# Nanobody swaps against a bacterial nucleotidyltransferase domain protein

Target, a bacterial polymerase beta nucleotidyltransferase domain-containing protein: MDIGLSLKQLNRIIEALEQFENIKKAIVFGSRAKGNHKNGSDIDIAVIAEELDFRKICQIGSRLDDLDLPYKVDIVDYNAISNKELKEHIDRVGISLFTRIDTKI

Starting nanobody: EVQLVESGGGLVQTGDSLRLSCAASGSTILITSMAWFRQAPGKQRELVARVGLGGKTFYADFAKVRFTISRDTAKQTVYLQMSSLRPEDTAVYYCAVSVGDPLYWGQGTQVTVSS

In silico complex, binder last:
């Protein structure tokens, strides 16, 4: 997985996202997923979660901003995406950061 | 890719304690979540506990009081401390780890609790 982040930076992002119990999966997309990002490029993350609204999205974004990374981290609600082309992009080239282990296997 | 080795199972008596261990080796891929599942004869495999990269834990209701999950990230090892064991805890216990999408499983270790 080469999205232009150090292992330490990845760990901090994942740890922060894991604090939100309703997040089931987090996926990097955009230039970092395609491998054509520039230094300082935003980090685009789609979250798959239960009962996610605008307030909760803002809380997740604020938590990630508190990590004080040298990049902006943009969070989108995967299930709220209406643009089919964007959803297909995420499905095709998205890089999974984590998938929460489900109670039902 | 990732290989999991469970240990610590065995035959014990009601009220005893056991500590299960599972060491992950192989790939340098980031292990994000580690978990224990169990499967009793004739039943579906069920989550016992999981622990995330930052140490956040989740327990099934039956495990909340009697079991403790922990991980040592430097050793890539997850533990399950089981206390006050009961005959209904008899099962094969499986280690599971997540590296993003694929979930990797150990072969399991038998825990048998006699009355």
């Amino acid at each position: 997985m080469d999205i232009g982040l150090s292992l330490k930076q990845l760990n901090r992002i994942i740890e922060a996202l894991e604090q939100f119990e309703n997040i089931k999966k987090a996926i990097v997309f955009g230039s970092r997923a395609k491998g054509n990002h520039k230094n300082g490029s935003d980090i685009d993350i789609a979250v798959i979660a239960e009962e996610l609204d605008f307030r909760k999205i803002c809380q997740i974004g604020s938590r990630l901003d508190d990590l004080d990374l040298p990049y902006k981290v943009d969070i989108v609600d995967y299930n709220a995406i209406s643009n089919k082309e964007l959803k297909e992009h995420i499905d095709r080239v998205g890089i999974s950061l984590f998938t929460r282990i489900d109670t039902k296997i | 890719e990732v290989q999991l080795v469970e240990s610590g199972g065995g035959l014990v008596q009601t009220g005893d304690s056991l500590r299960l261990s599972c060491a992950a080796s192989g790939s340098t891929i980031l292990i994000t979540s580690m978990a224990w599942f169990r499967q009793a004869p004739g039943k579906q495999r069920e989550l016992v506990a999981r622990v995330g990269l930052g140490g956040k834990t989740f327990y099934a209701d039956f495990a909340k009081v009697r079991f403790t999950i922990s991980r040592d990230t430097a050793k890539q090892t997850v533990y399950l401390q089981m206390s006050s064991l009961r005959p209904e805890d008899t099962a094969v216990y499986y280690c599971a780890v997540s590296v993003g999408d694929p979930l990797y499983w150990g072969q399991g270790t038998q825990v048998t609790v006699s009355s």

The site spanned a target helix around Asn11 to Gln19, neighbouring strands bearing Lys25, Phe98 and Thr99, and a tail from Arg100 to Ile105. Initially the nanobody's CDR2 loop lay along the helix, CDR3 met the strands, and all three CDRs joined the framework around target Ile101. Numbering is sequential along each chain, not by an antibody scheme, and residues are the nanobody's unless marked as the target's. All structures and outcomes were computational predictions, untested by experiment.

1. The first candidate put alanine in place of Ile31, which had no stable target contact, and leucine in place of Ser98, which rested against target Ile101. It underperformed the starting design badly in silico. No reliable binding arrangement emerged. Leucine may have been too bulky beside target Ile101, though Ile31 could also have been supporting CDR1.

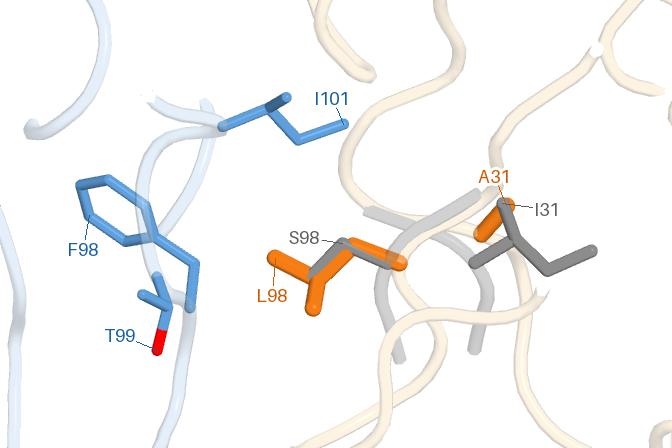
Leucine for Ser98 and alanine for Ile31 are overlaid near target Phe98, Thr99 and Ile101, with old side chains gray, new ones orange and target residues blue. These views use one predicted model apiece and draw its polar contacts as dashes; the text follows the consensus of the predictions, so the two can differ.

2. Aspartate went in place of Ser33, asparagine in place of Lys56 and alanine in place of Gly100. Ser33 had touched target Ile101, Lys56 had met target Gln19 and formed a salt bridge with target Glu21, and the Gly100 backbone had hydrogen-bonded to target Thr99. The result was a large predicted gain, and this candidate became the incumbent. Asp33 and Asn56 hydrogen-bonded to the target backbone at Ile101 and Glu18 respectively, and the Gly54 backbone also bonded to target Glu18. Ala100 lay against target Ser96, bonded to it, and paired backbone to backbone with target Thr99. The added hydrogen bonds plausibly outweighed the lost salt bridge and the repulsion between Asp33 and target Glu18, but no swap could be credited alone.

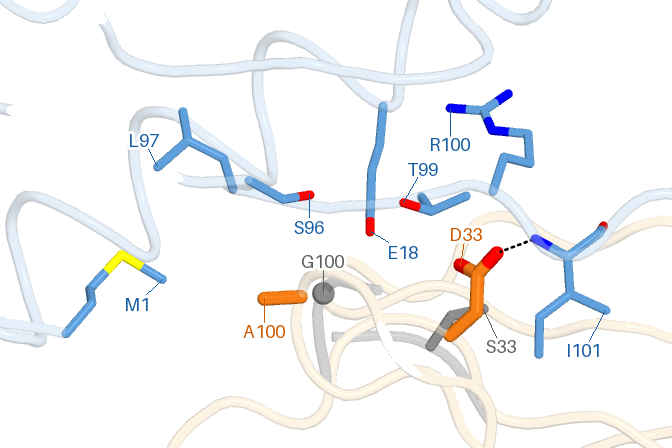
Alanine for Gly100 and aspartate for Ser33 are shown with target Glu18, Ser96, Thr99 and Ile101.

3. Glutamine was tried in place of both Leu30 and Leu103, with aspartate in place of Phe58. On the target, Leu30 had touched Leu7 and Leu10, Leu103 had touched Ile101, and Phe58 had touched Thr103. The candidate was predicted to bind far worse than the incumbent. Gln30 hydrogen-bonded to target Asn11, but Asp58 found no lasting partner and Gln103 only grazed the tail. Framework contacts with target Ile105 and the salt bridge from Arg50 to target Glu21 disappeared. Polar side chains probably served less well than hydrophobic ones along the tail.

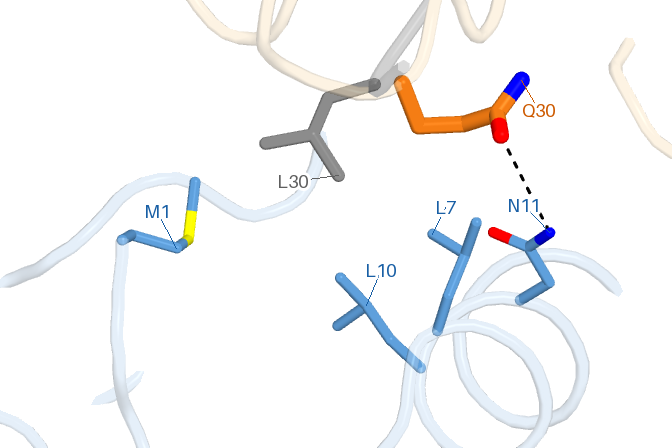
Glutamine for Leu30 is shown with target Leu7, Leu10 and Asn11.

4. This candidate had threonine in place of Val97, which only brushed target Ile101, and phenylalanine in place of Leu103, which packed against it. Predicted binding was essentially unchanged, and the incumbent stayed. Thr97 remained peripheral, while Phe103 reached target Thr99, Ile101 and Ile105, and Arg45 lost its contact with the last. Position 103 apparently had room for a larger hydrophobic group, though the extra contacts brought no net benefit.

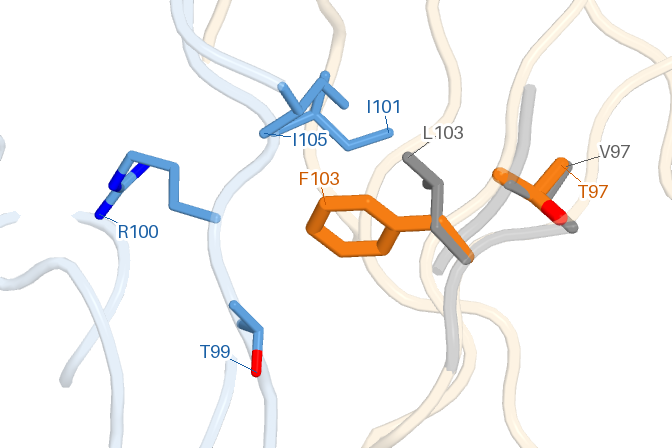
Phenylalanine for Leu103 and threonine for Val97 are shown with target Thr99, Ile101 and Ile105.

5. Glycine went in place of both Ala96 and Ser98, and glutamate in place of Asp101. Ala96 had grazed target Ile101, while Ser98 had packed there and bonded to the target's Thr99 backbone. Asp101 had formed a salt bridge with target Lys25 and contacted target Ser96 and Thr99. A large predicted loss followed. Both glycines only skimmed target Ile101, and Glu101 held no steady contact despite keeping the charge. Aspartate's shorter reach may have mattered, or the glycines may have loosened CDR3.

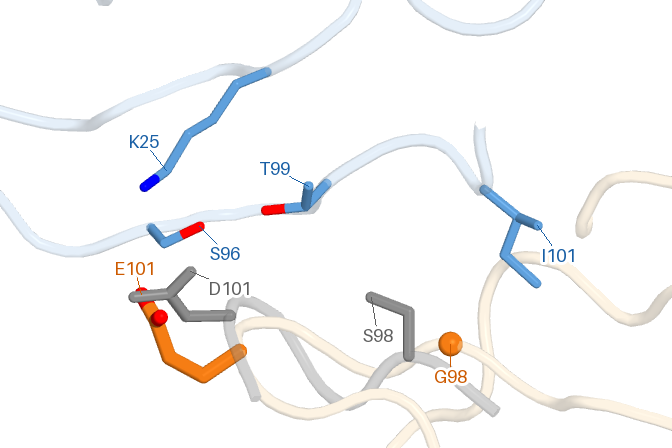
Glutamate for Asp101 and glycine for Ser98 are shown with target Lys25, Ser96, Thr99 and Ile101.

6. Glutamine in place of Ala96 and arginine in place of Val97 altered two residues at the fringe of target Ile101. In silico, the candidate fell far below the incumbent. It could not be placed on the target with confidence, so contacts offered no explanation. Long polar side chains may have disturbed the base of CDR3.

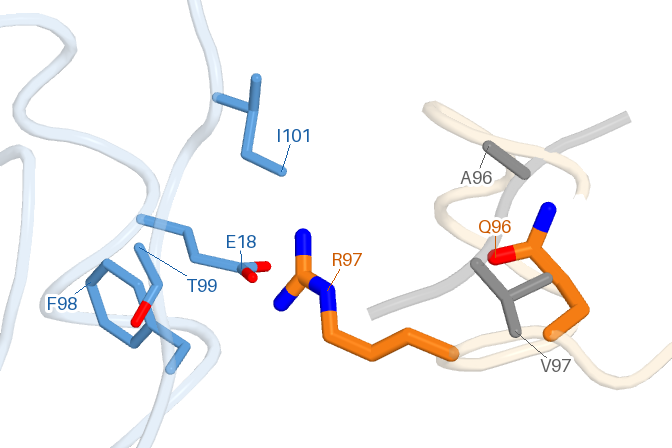
Arginine for Val97 and glutamine for Ala96 are shown with target Glu18, Phe98, Thr99 and Ile101.

7. The swaps were asparagine in place of Arg50, phenylalanine in place of Leu53 and valine in place of Asp101. Arg50 had bridged to target Glu21, packed against target Arg100 and Ile101, and bonded to the latter's backbone. Leu53 had lain on target Asn11, Ile14 and Glu15, and Asp101 had paired with target Lys25. Binding was predicted to be much worse. No dependable complex formed, perhaps because the charged partners of target Glu21 and Lys25 were removed together.

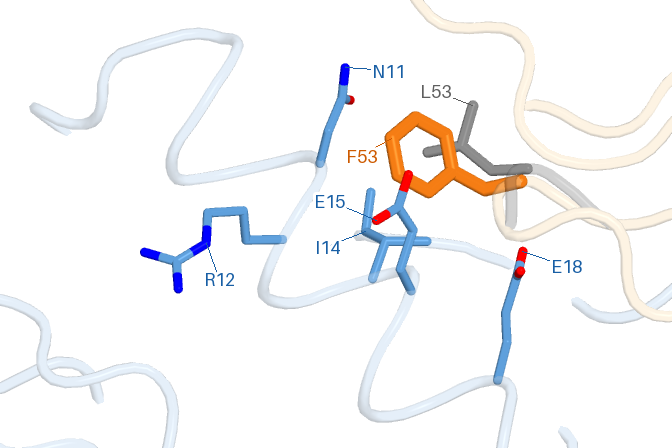
Phenylalanine for Leu53 is overlaid near target Asn11, Ile14, Glu15 and Glu18.

8. Serine went in place of Ile29, lysine in place of Asn56 and glycine in place of Ser98. Ile29 had lacked a steady partner, Asn56 had bonded to target Glu18, and Ser98 had engaged target Thr99 and Ile101. The predicted loss was large. Ser29 grazed target Leu7, and Lys56 touched target Gln19 and Glu21 without its original salt bridge. Gly98 lost the serine's hydrogen bond, as in candidate 5, which suggested a role for that hydroxyl without isolating it.

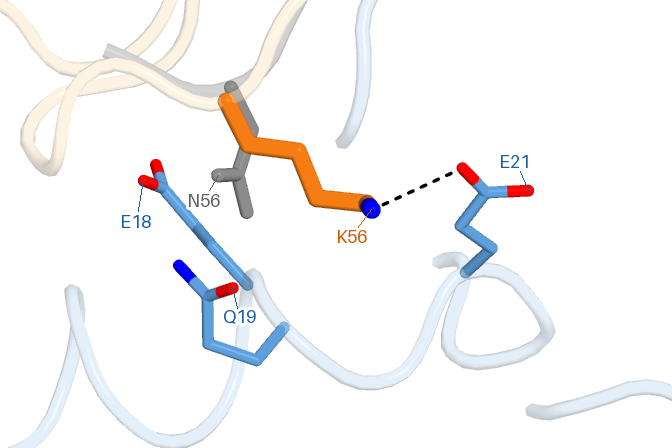
Lysine for Asn56 is shown with target Glu18, Gln19 and Glu21.

9. This candidate carried valine in place of Leu30, threonine in place of Asp33 and leucine in place of Ala100. On the target, Leu30 had contacted Leu7 and Leu10, Asp33 had bonded to Ile101, and Ala100 had met Ser96 and Thr99. It underperformed by a wide margin in silico. Its placement was uncertain; leucine may have crowded the close backbone pairing, or threonine may have failed to replace aspartate's hydrogen bond.

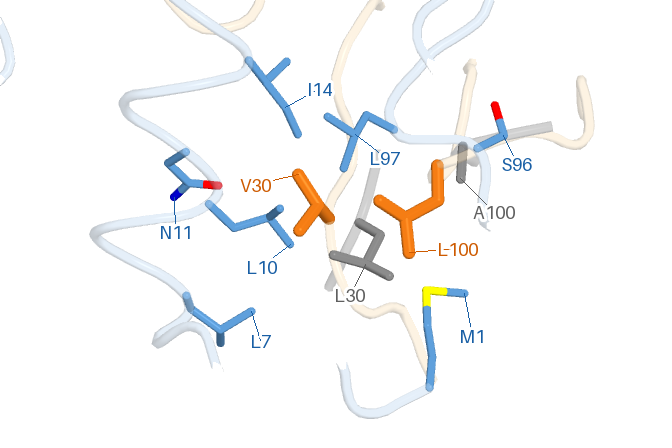
Leucine for Ala100 and valine for Leu30 are shown with target Leu7, Leu10, Ser96 and Leu97.

10. Glycine was tried in place of Leu30, which touched target Leu7 and Leu10, and leucine in place of Phe58, which touched target Thr103. The candidate outperformed the incumbent in silico, and both swaps were carried forward. Gly30 made no stable contact, and Leu58 only brushed target Ile101 and Asp102. Elsewhere, Asp33 gained a salt bridge with target Arg100, and Leu47 reached target Asp102. Smaller side chains may have let the tail settle differently, though the same bridge had appeared in candidate 5 without rescuing it.

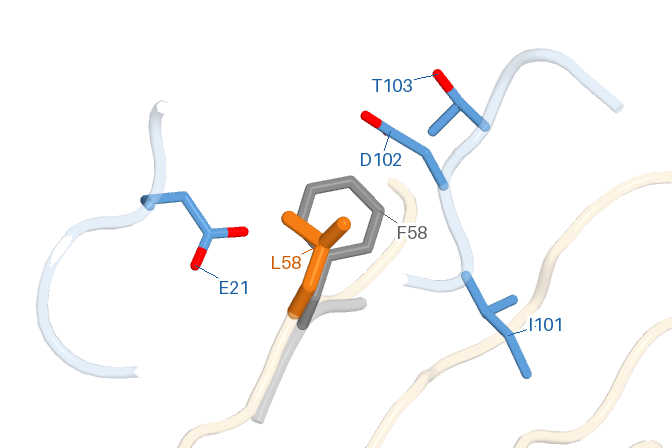
Leucine for Phe58 is shown with target Glu21, Ile101, Asp102 and Thr103.

11. Leucine went in place of Ile29, which now rested on target Leu7, and histidine in place of Arg50, which linked target Glu21 to the tail. This brought a large predicted loss against the new incumbent. The nanobody docked differently, with His50 bonded to target Asn11 and Leu29 disengaged. Histidine, shorter and mostly neutral, probably could not reproduce arginine's link.

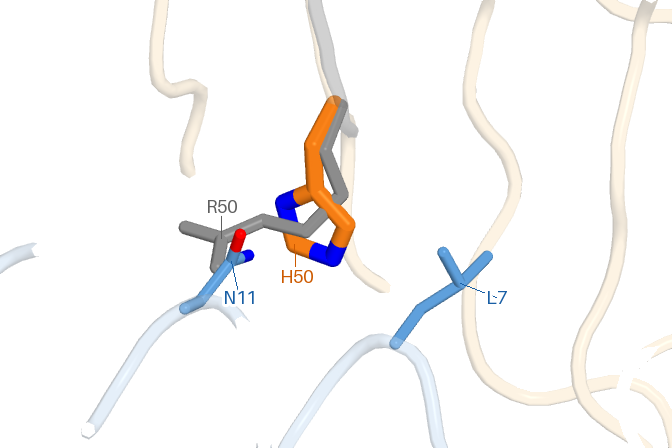
Histidine for Arg50 is shown in an overlay with target Leu7 and Asn11.

12. Tryptophan went in place of Asp33, tyrosine in place of Arg50 and phenylalanine in place of Leu53. Asp33 and Arg50 had held target Arg100 and Ile101, and Leu53 had covered the helix. The candidate was predicted to bind far worse. No convincing arrangement was found; the rings likely crowded the site while removing its salt bridges to Asp33 and Arg50.

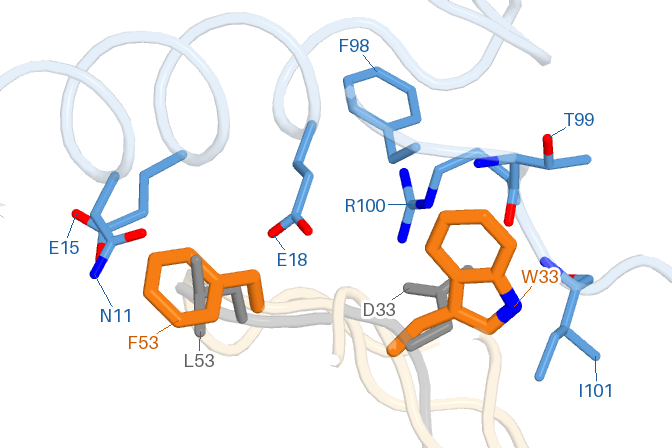
Tryptophan for Asp33 and phenylalanine for Leu53 are overlaid near target Glu15, Glu18, Arg100 and Ile101.

13. The swaps were leucine in place of Ile29, phenylalanine in place of Leu53 and alanine in place of Gly54. The old residues had contacted target Leu7, the helix face and target Glu18 respectively. Predicted binding dropped sharply. The nanobody shifted, leaving none of the new residues in steady contact. The CDR2 turn may have lacked room for extra bulk against the helix.

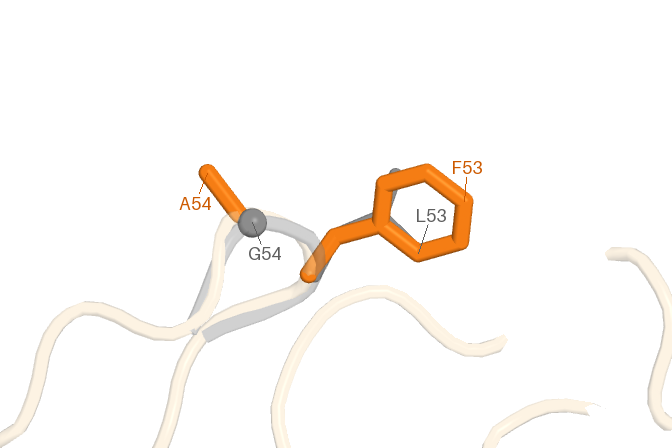
Phenylalanine for Leu53 and alanine for Gly54 are shown in an overlay.

14. Glycine returned in place of Ala100, beside target Ser96 and Thr99, and tyrosine went in place of Leu103, beside target Ile101. The candidate greatly underperformed in silico. Its position on the target was unresolved. Since phenylalanine had been tolerated at 103, tyrosine's hydroxyl was one suspect, and glycine's flexibility was another.

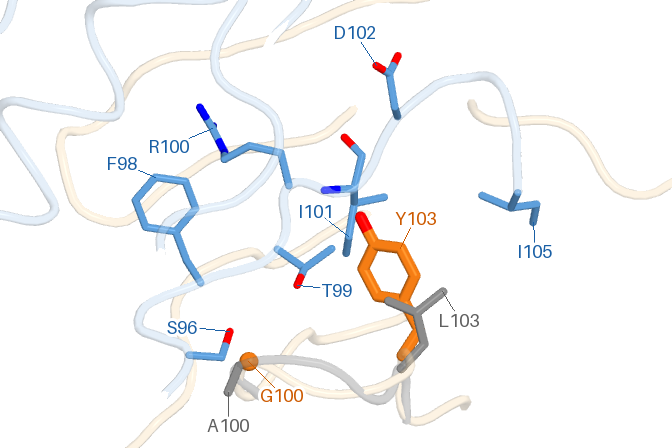
Glycine for Ala100 and tyrosine for Leu103 are overlaid near target Ser96, Thr99, Ile101 and Ile105.

15. Glutamate went in place of Asp33, aspartate in place of Arg50 and serine in place of Leu58. Asp33 and Arg50 had paired with target Arg100 and Glu21 respectively, while Leu58 had skimmed the tail. The outcome was a large predicted loss. No trustworthy complex emerged, plausibly because reversing the charge at 50 set acid against acid near target Glu18 and Glu21.

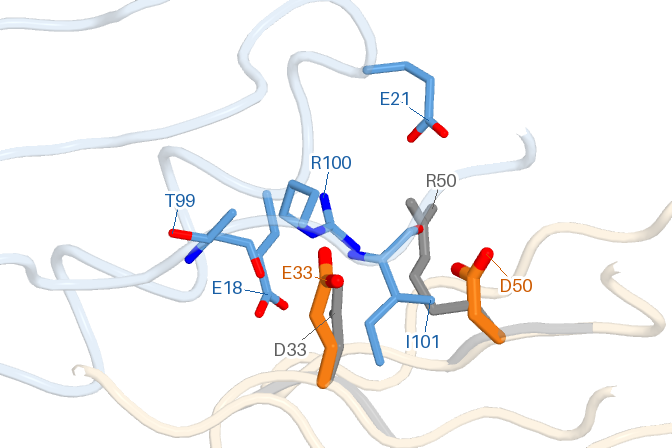
Glutamate for Asp33 and aspartate for Arg50 are overlaid near target Glu18, Glu21 and Arg100.

16. Isoleucine was tried in place of both Gly54, whose backbone bonded to target Glu18, and Leu103, which touched target Ile101. The candidate was predicted to bind much worse. It sat differently, with Ile54 disengaged and Ile103 against target Leu5, Ser6 and Leu7. Together with candidate 13, this suggested that the turn needed glycine, although that swap was never made alone.

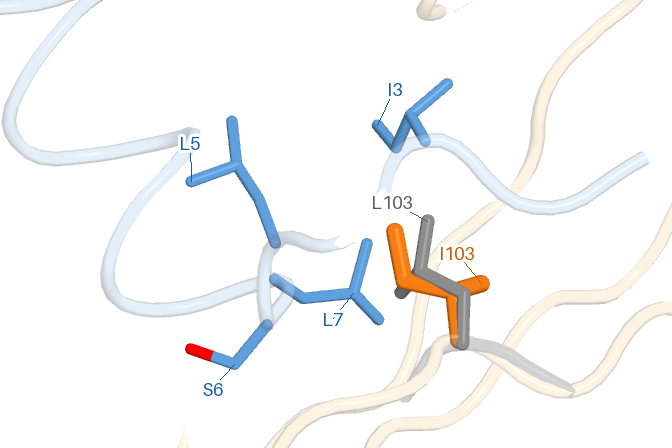
Isoleucine for Leu103 is shown in an overlay with target Leu5, Ser6 and Leu7.

Candidate 10 was the best overall, carrying Gly30, Asp33, Asn56, Leu58 and Ala100. It was predicted to bind far better than the start, with moderate confidence in the modelled interface.

Final nanobody: EVQLVESGGGLVQTGDSLRLSCAASGSTIGITDMAWFRQAPGKQRELVARVGLGGNTLYADFAKVRFTISRDTAKQTVYLQMSSLRPEDTAVYYCAVSVADPLYWGQGTQVTVSS

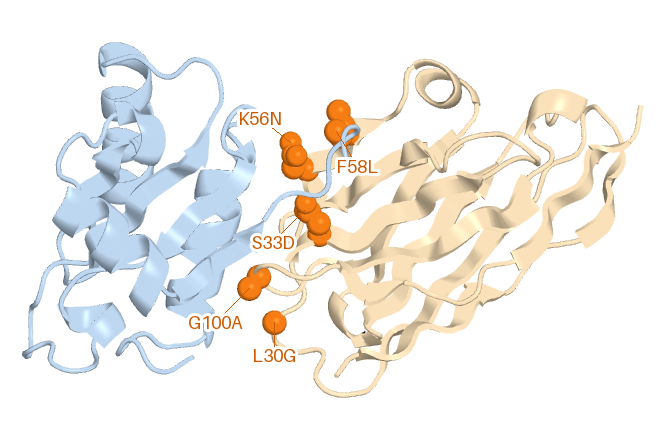
The final complex is shown with the target pale blue, the nanobody pale orange and side chains that differ from the start as orange spheres.

The predictions favored a binder that surrounded target Ile101 with Ala35, Phe37, a small hydrogen-bonding Ser98 and a hydrophobic residue at 103, either leucine or phenylalanine. Around that core they favored matched charges: Arg50 with target Glu21, Asp33 with target Arg100, and Asp101 with target Lys25. Ala100 paired with the target strand, while Thr32, Leu53 and Gly54 fitted the helix. Positions 30 and 58 did not need their original bulk, nor position 56 its charge. Because every candidate combined swaps, these preferences remained inferences. On that footing, the predictions argued against replacing Arg50, enlarging residues 53, 54, 96 or 100, putting glycine or leucine at 98, and placing polar groups at 58 or 103.